Side-chain variation in a helical minibinder against an HxlR-type protein

An arginine projecting from a helix of the target, an HTH hxlR-type domain-containing protein, was the most distinctive residue of the site, where it met a cluster of acidic binder side chains. Around it lay further arginines, a glutamate and a hydrophobic loop of prolines and leucine. All structures and outcomes described here were predicted by computation, and none was measured.

Target sequence: MADHGEAICRQVDDGMTRVFELFGKRWTGLIVATLMPGPVHFADLRRAIPGISERMLSDRLMELASTGLLIREVDAGPPLRVSYRLTEAGLALESALKELGRWAETYLADGGQCPDRFRK

Starting minibinder, 94 residues: GVVDRTKEHIRLFEISLEFYRQAYREEKSPEKRRLLKQAIKITQRIIKHKKRLLEMYIADDGRYDAEIRRLEDAVDRLIDELDETVAKLKRASQ

Structure prediction before any mutation:
């Protein structure tokens, strides 16, 4: 997709390409989900996502901010702390996430989808 | 990225440190003075660790990955301790 010259590539819609460039990256969905209830301080956000490094969290937050899905704020202190909250555009993702959740309940339910330990 | 964000975090904690120092100089309550001194010490340790992390993030050298993780976790614990101390200060001010 970054190279438009591949003659045998299937064409993917531009919007879907952007969606998967963003949400196909590790951690992005969890960051958005963690921010749905409200603003979160950087340190608390890092802790809510086990295994994420400070470098990776910073990179993902910058990407999400550049797309307009969240904003960075400095909370009143002391201590002065950076927090993040979703914009209106970011909060609009809630409906999409809910639809994915409903899909998972429908097609990954007990009768059709076993817990991972039983999947082979 | 992470270098600029770490520089910003250090700056914010340095501002907070000066606030605690000024409050300590003006505070007469022994309990509040104790809590402010504790906040000062915790904040100094956070800044020290963040400065070391900054050096390692700038180096961008995989040899430091384990030390980075260890210091990131230590800073998280120190921030929790600071939050607890600040909560006690707020209660003591009621």
């Amino acid at each position: 997709m970054a190279d438009h010259g591949e003659a045998i590539c299937r064409q993917v819609d531009d919007g879907m390409t952007r969606v998967f460039e963003l949400f196909g990256k590790r951690w992005t969905g969890l960051i958005v989900a963690t921010l749905m209830p409200g603003p979160v301080h950087f340190a608390d956000l890092r802790r809510a996502i086990p295994g994420i490094s400070e470098r990776m969290l910073s990179d993902r937050l910058m990407e999400l901010a550049s797309t307009g899905l969240l904003i960075r704020e400095v909370d009143a202190g002391p201590p002065l702390r950076v927090s993040y909250r979703l914009t209106e555009a970011g909060l609009a993702l809630e409906s999409a996430l809910k639809e994915l959740g409903r899909w998972a309940e429908t097609y990954l339910a007990d009768g059709g989808q076993c817990p991972d330990r039983f999947r082979k | 990225g992470v270098v600029d964000r770490t520089k910003e975090h250090i700056r914010l904690f340095e501002i907070s440190l000066e606030f605690y120092r000024q409050a300590y100089r003006e505070e007469k309550s022994p309990e509040k003075r104790r809590l402010l001194k504790q906040a000062i010490k915790i904040t100094q340790r956070i800044i020290k660790h963040k400065k070391r992390l900054l050096e390692m993030y700038i180096a961008d050298d995989g040899r430091y990955d384990a030390e980075i993780r260890r210091l990131e976790d230590a800073v998280d614990r120190l921030i929790d301790e600071l939050d607890e101390t600040v909560a006690k200060l707020k209660r003591a001010s009621q």

That arginine, target Arg46, faced helix 3 of the binder. Helix 1 ran along the target's strands and proline loop, while helix 2 reached target Glu54 and Arg55. Each variant carried mutations in the binder and was compared with the running best from which it was made, initially the starting design.

Asp60Tyr replaced a loop aspartate that formed a salt bridge with target Arg55. Predicted affinity fell. The variant could not be placed reliably on the target, so its contacts offered no explanation, although an aromatic ring may have been too bulky for this loop.

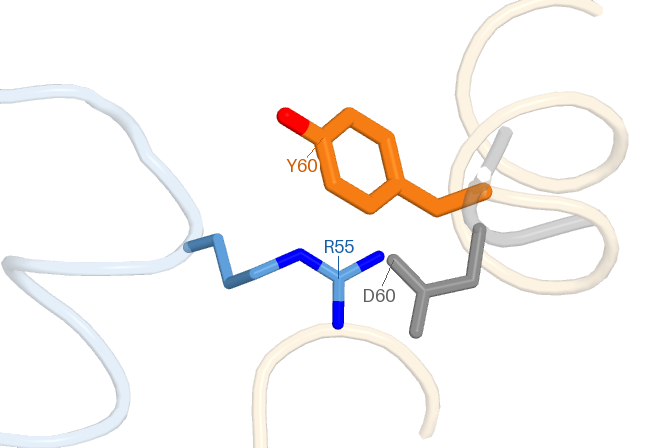
Asp60Tyr overlaid on the earlier pose, with the old side chain in gray, the new one in orange and target Arg55 in blue. Here and below, any dashes link polar atoms that lie close in one sampled model; the description keeps to bonds found in a majority of the models.

Leu82Val and Asp83Asn were made together in helix 3, where the leucine rested against target Pro79 and the aspartate paired with target Arg81. The variant came out behind in the prediction, and its binding position was uncertain. A shorter hydrophobic side chain, a lost charge or both could have been responsible.

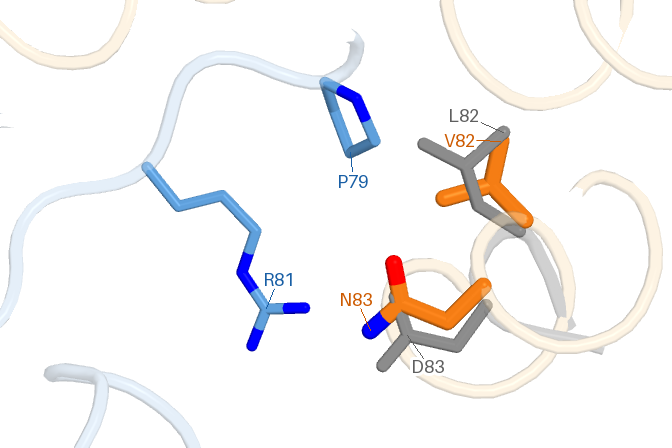
Leu82Val and Asp83Asn superimposed on the earlier pose, beside target Pro79 and Arg81.

Val2Glu altered the start of helix 1, which lay against target Glu54 and Arg55. Predicted affinity decreased, and the starting design remained the running best. No dependable pose emerged, but a carboxylate near target Glu54 would plausibly be repelled where valine had fitted.

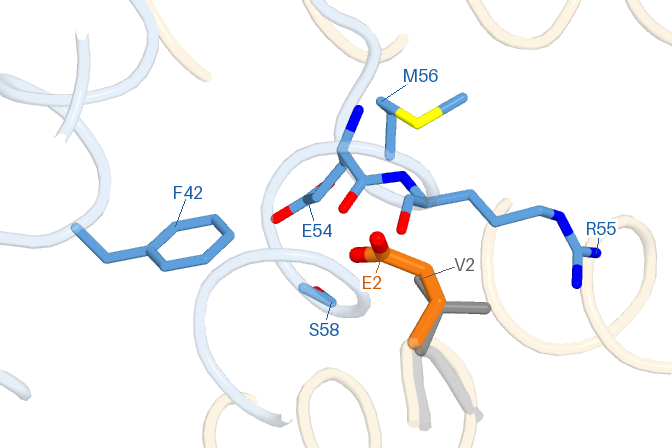
Val2Glu laid onto the earlier pose, near target Phe42, Glu54, Arg55 and Ser58.

Arg5Asp reversed the charge of a helix 1 residue that touched target Phe42 and hydrogen-bonded to target Ser58. Predicted affinity rose sharply, and this variant became the running best. The aspartate kept the bond to Ser58 but gave up the contact with Phe42. With target Arg72 nearby, the gain probably came from exchanging a repelled charge for an attracted one.

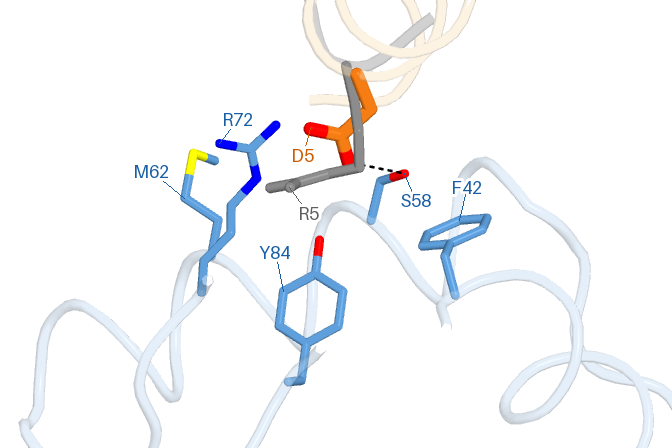
Arg5Asp among target Phe42, Ser58, Met62, Arg72 and Tyr84.

Lys50Asn and Leu82Trp changed a helix 2 lysine paired with target Glu54 and the helix 3 leucine on target Pro79. The combination was far inferior by the score. Asn50 found no lasting partner, while Trp82 contacted target Pro79 and Arg81. Binder Val86 also reached Pro79, but binder Ser16 stopped packing there, and binder Glu8 lost its salt bridge to target Arg72. The large indole may have displaced helix 1, although the two mutations were not separated.

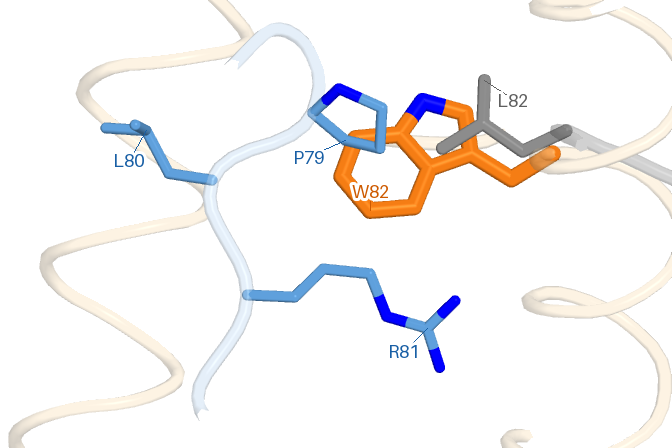
Leu82Trp beside target Pro79, Leu80 and Arg81.

Tyr57His exchanged a helix 2 residue that made a hydrogen bond to target Glu54 and a backbone hydrogen bond with target Arg55. It came out ahead in the prediction and was carried forward with Arg5Asp. Histidine preserved both bonds, and binder Asp60 now lay against Arg55. The smaller ring may have let the adjoining loop settle in this background, but the contacts explained the gain only weakly.

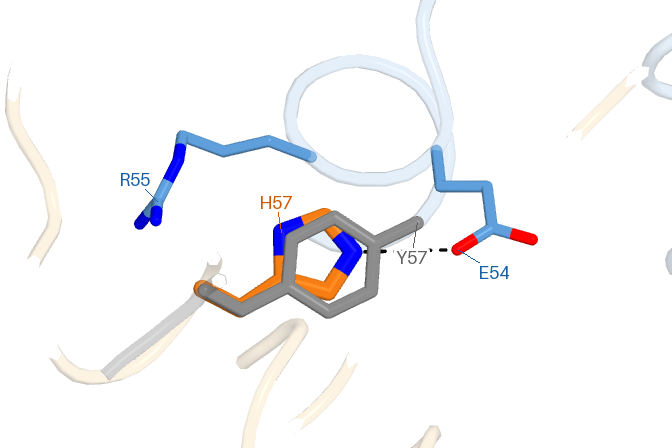
Tyr57His with target Glu54 and Arg55.

Asp60Val returned to the loop aspartate, which both touched target Arg55 and paired with its charge. Predicted affinity stayed about level, and the mutation was not kept. Valine only grazed the arginine, so the salt bridge appeared dispensable here. The earlier result with tyrosine may therefore have reflected its size or the different background.

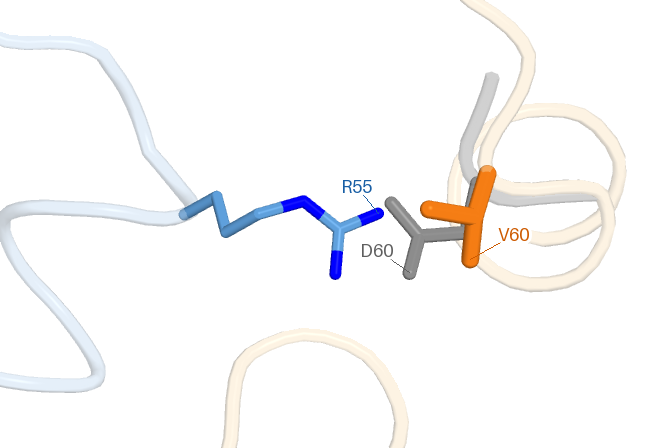
Asp60Val next to target Arg55.

Val3Ile enlarged a helix 1 residue that had no persistent contact with the target. The prediction hardly distinguished it from the running best, which was retained. Isoleucine likewise stayed clear of the target, and although binder Asp60 ceased to lie against target Arg55, that loss carried no evident cost.

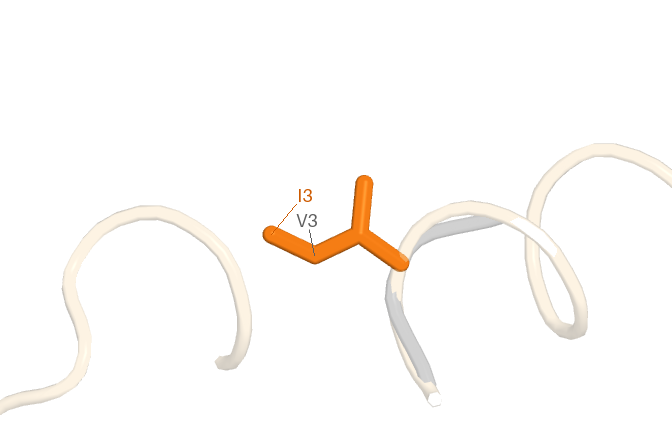
Val3Ile, with no target residue near enough to be drawn.

Glu8His and Lys50His replaced a helix 1 glutamate, then only brushing target Arg72 and Val82, and the lysine bridged to target Glu54. The variant was roughly equal by the score and was set aside. His8 lay against Arg72 and hydrogen-bonded to it, whereas His50 made no stable contact. Binder Asp5 gained a salt bridge to target Arg72 and binder Phe13 met target Pro79, but binder Asp73 lost its bridge to target Arg46. These gains and losses may have cancelled.

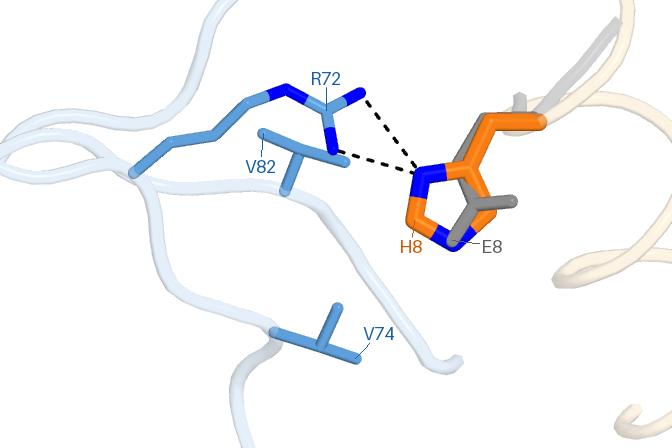
Glu8His facing target Arg72, Val74 and Val82.

Ser16Thr added a methyl group to a helix 1 residue that touched target Pro79 and hydrogen-bonded to the backbone of target Leu80. Predicted affinity was essentially unchanged, so serine stayed. Threonine reproduced both interactions, suggesting that either small hydroxyl side chain would serve.

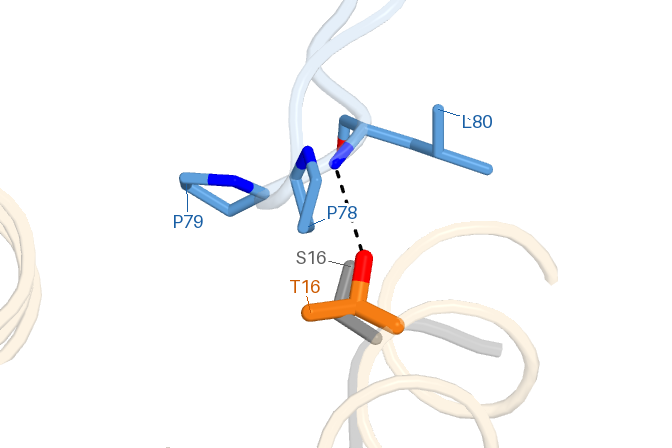
Ser16Thr against target Pro78, Pro79 and Leu80.

Leu82Phe changed only the helix 3 leucine resting on target Pro79. Predicted affinity decreased. Phenylalanine still touched the proline, so no lost contact accounted for the result. Together with the valine and tryptophan variants, each confounded by a second mutation, it suggested that leucine's size and shape suited this position.

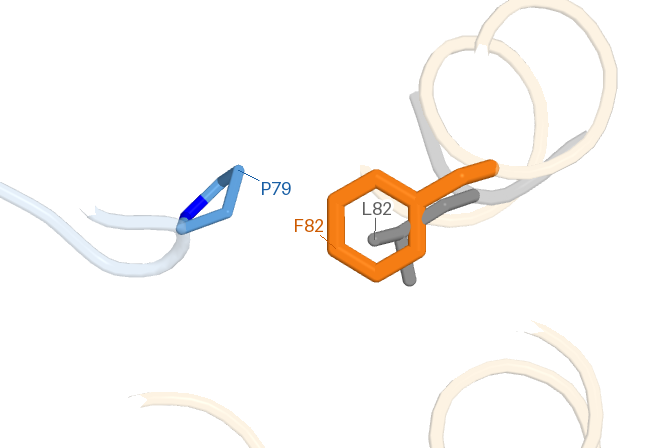
Leu82Phe alongside target Pro79.

Leu12Tyr was combined with His57Tyr. The helix 1 leucine sat among target Val74, Leu80 and Arg81, and the histidine held its hydrogen bonds with target Glu54 and Arg55. This variant came out far behind in the prediction. Tyr12 kept Val74 and Leu80 but traded Arg81 for target Val82, and Tyr57 retained both bonds. Binder Ile79 met target Ala43, while binder Asp76 came close to the like charge of target Glu54. Undoing Tyr57His presumably explained part of the loss, and a larger, more polar ring on the hydrophobic patch probably added to it.

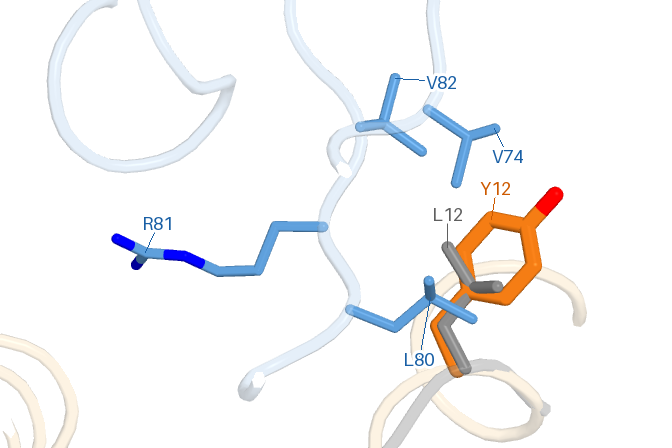
Leu12Tyr among target Val74, Leu80, Arg81 and Val82.

Phe19Met and Asp76Leu altered a helix 1 ring lying on target Pro78 and a helix 3 aspartate that paired with target Arg46 and touched target Arg47. Predicted affinity increased, and both mutations entered the running best. Met19 reached target Leu80 as well as Pro78. Leu76 settled against target Ala43 and made a backbone hydrogen bond with Arg47, while binder His57 lost its bond to target Glu54. Flexible methionine may have followed the loop more closely, and leucine may have relieved crowding among the acids of helix 3, but neither could be credited alone.

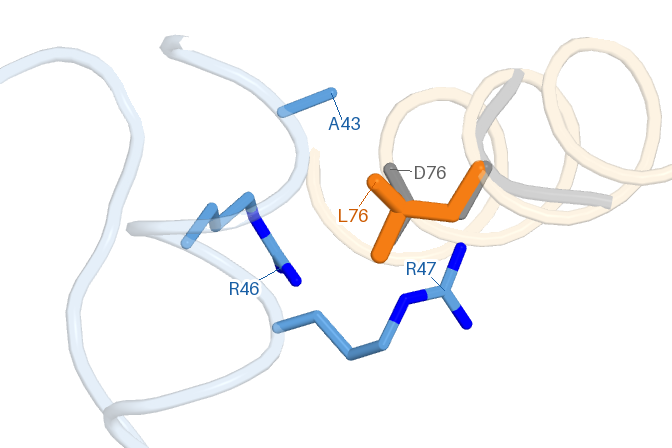
Asp76Leu with target Ala43, Arg46 and Arg47.

His57Tyr was then made by itself, at a residue whose only remaining contact was the backbone hydrogen bond with target Arg55. The variant came out level in the prediction, and histidine was retained. Tyrosine kept that bond, although binder Leu76 lost its own with target Arg47. The earlier advantage of histidine thus seemed to depend on the surrounding sequence.

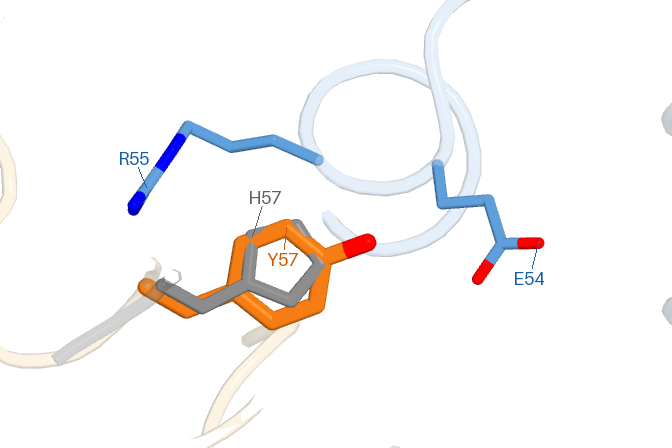
His57Tyr beside target Glu54 and Arg55.

Phe13Tyr added a hydroxyl to a helix 1 ring in marginal contact with target Pro79. Predicted affinity scarcely moved, and the running best stood. Tyrosine leaned on target Arg81, while binder His9 lost contact with target Val82, perhaps an even exchange.

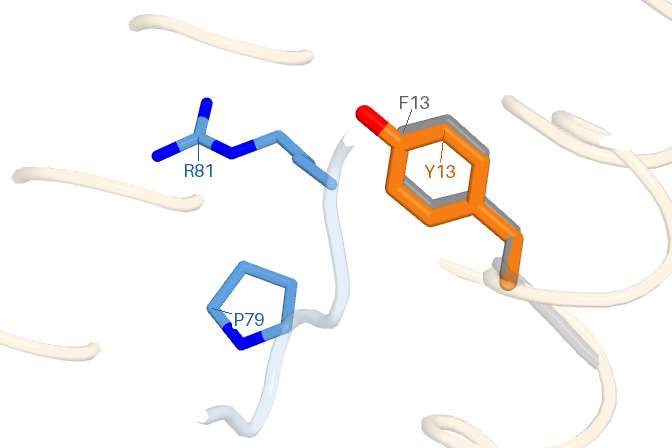
Phe13Tyr near target Pro79 and Arg81.

Asp73Asn neutralized a helix 3 residue that formed a salt bridge with target Arg46. It was neither superior nor inferior by the score and was not adopted. Asparagine hydrogen-bonded to the same arginine, and binder His57 regained its bond to target Glu54. A neutral polar partner apparently sufficed, possibly because binder Glu72 still supplied a negative charge.

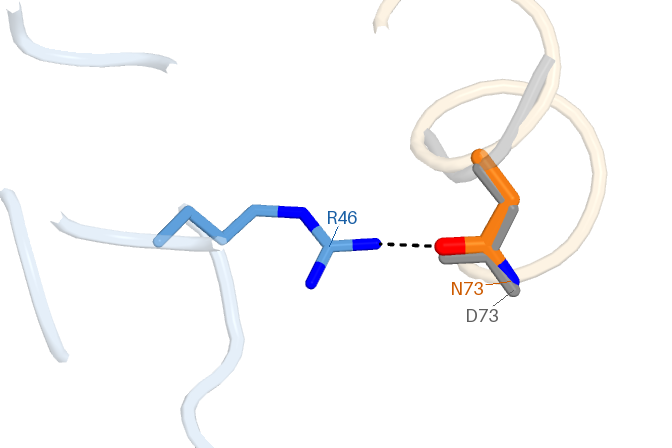
Asp73Asn facing target Arg46.

Glu8Asp shortened the helix 1 glutamate, which at this stage paired with target Arg72 and lay against target Val82. Predicted affinity held steady, and glutamate was kept. Aspartate preserved the salt bridge without reaching Val82. Binder His9 also lost that valine and binder Leu12 lost target Arg81, which suggested that these contacts contributed little.

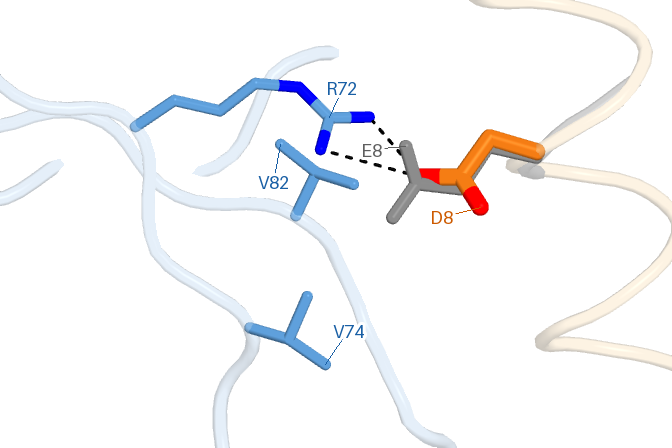
Glu8Asp with target Arg72, Val74 and Val82.

The best design overall carried Arg5Asp, Phe19Met, Tyr57His and Asp76Leu. It came out far ahead of the starting design in the prediction, and its interface was modelled with confidence.

Final sequence: GVVDDTKEHIRLFEISLEMYRQAYREEKSPEKRRLLKQAIKITQRIIKHKKRLLEMHIADDGRYDAEIRRLEDAVLRLIDELDETVAKLKRASQ

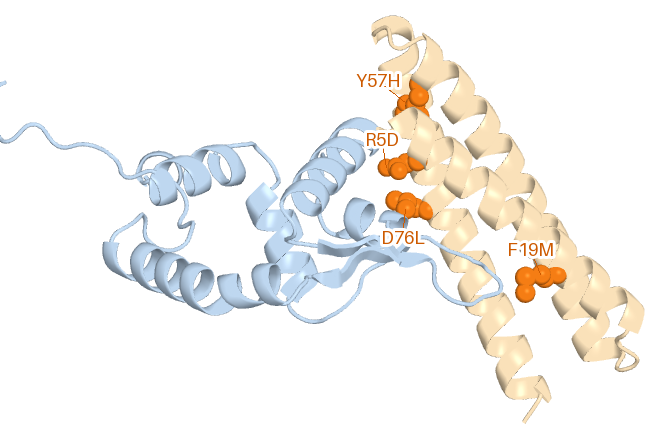
The whole final complex, with the target in pale blue, the binder in pale orange and side chains that differ from the start as orange spheres.

Taken together, the predictions favored a binder that offered acids to the target's arginines and moderately sized hydrophobic side chains to its proline loop. The clearest preference was for aspartate over arginine at binder position 5, near target Ser58 and Arg72. Binder Glu8, Glu72, Asp80 and Asp83 paired with target Arg72, Arg46, Arg47 and Arg81, respectively, though not every charge was needed, since positions 60 and 73 tolerated neutral residues. Against the loop, the favored binder had leucines at 12 and 82 and a small hydroxyl side chain at 16. Methionine at 19 and leucine at 76 were favored as a pair, and histidine at 57 only in some backgrounds. The predictions argued against glutamate at 2, tyrosine at 60 and phenylalanine at 82 and, less certainly because the evidence came from paired mutations, against tyrosine at 12 and valine or tryptophan at 82.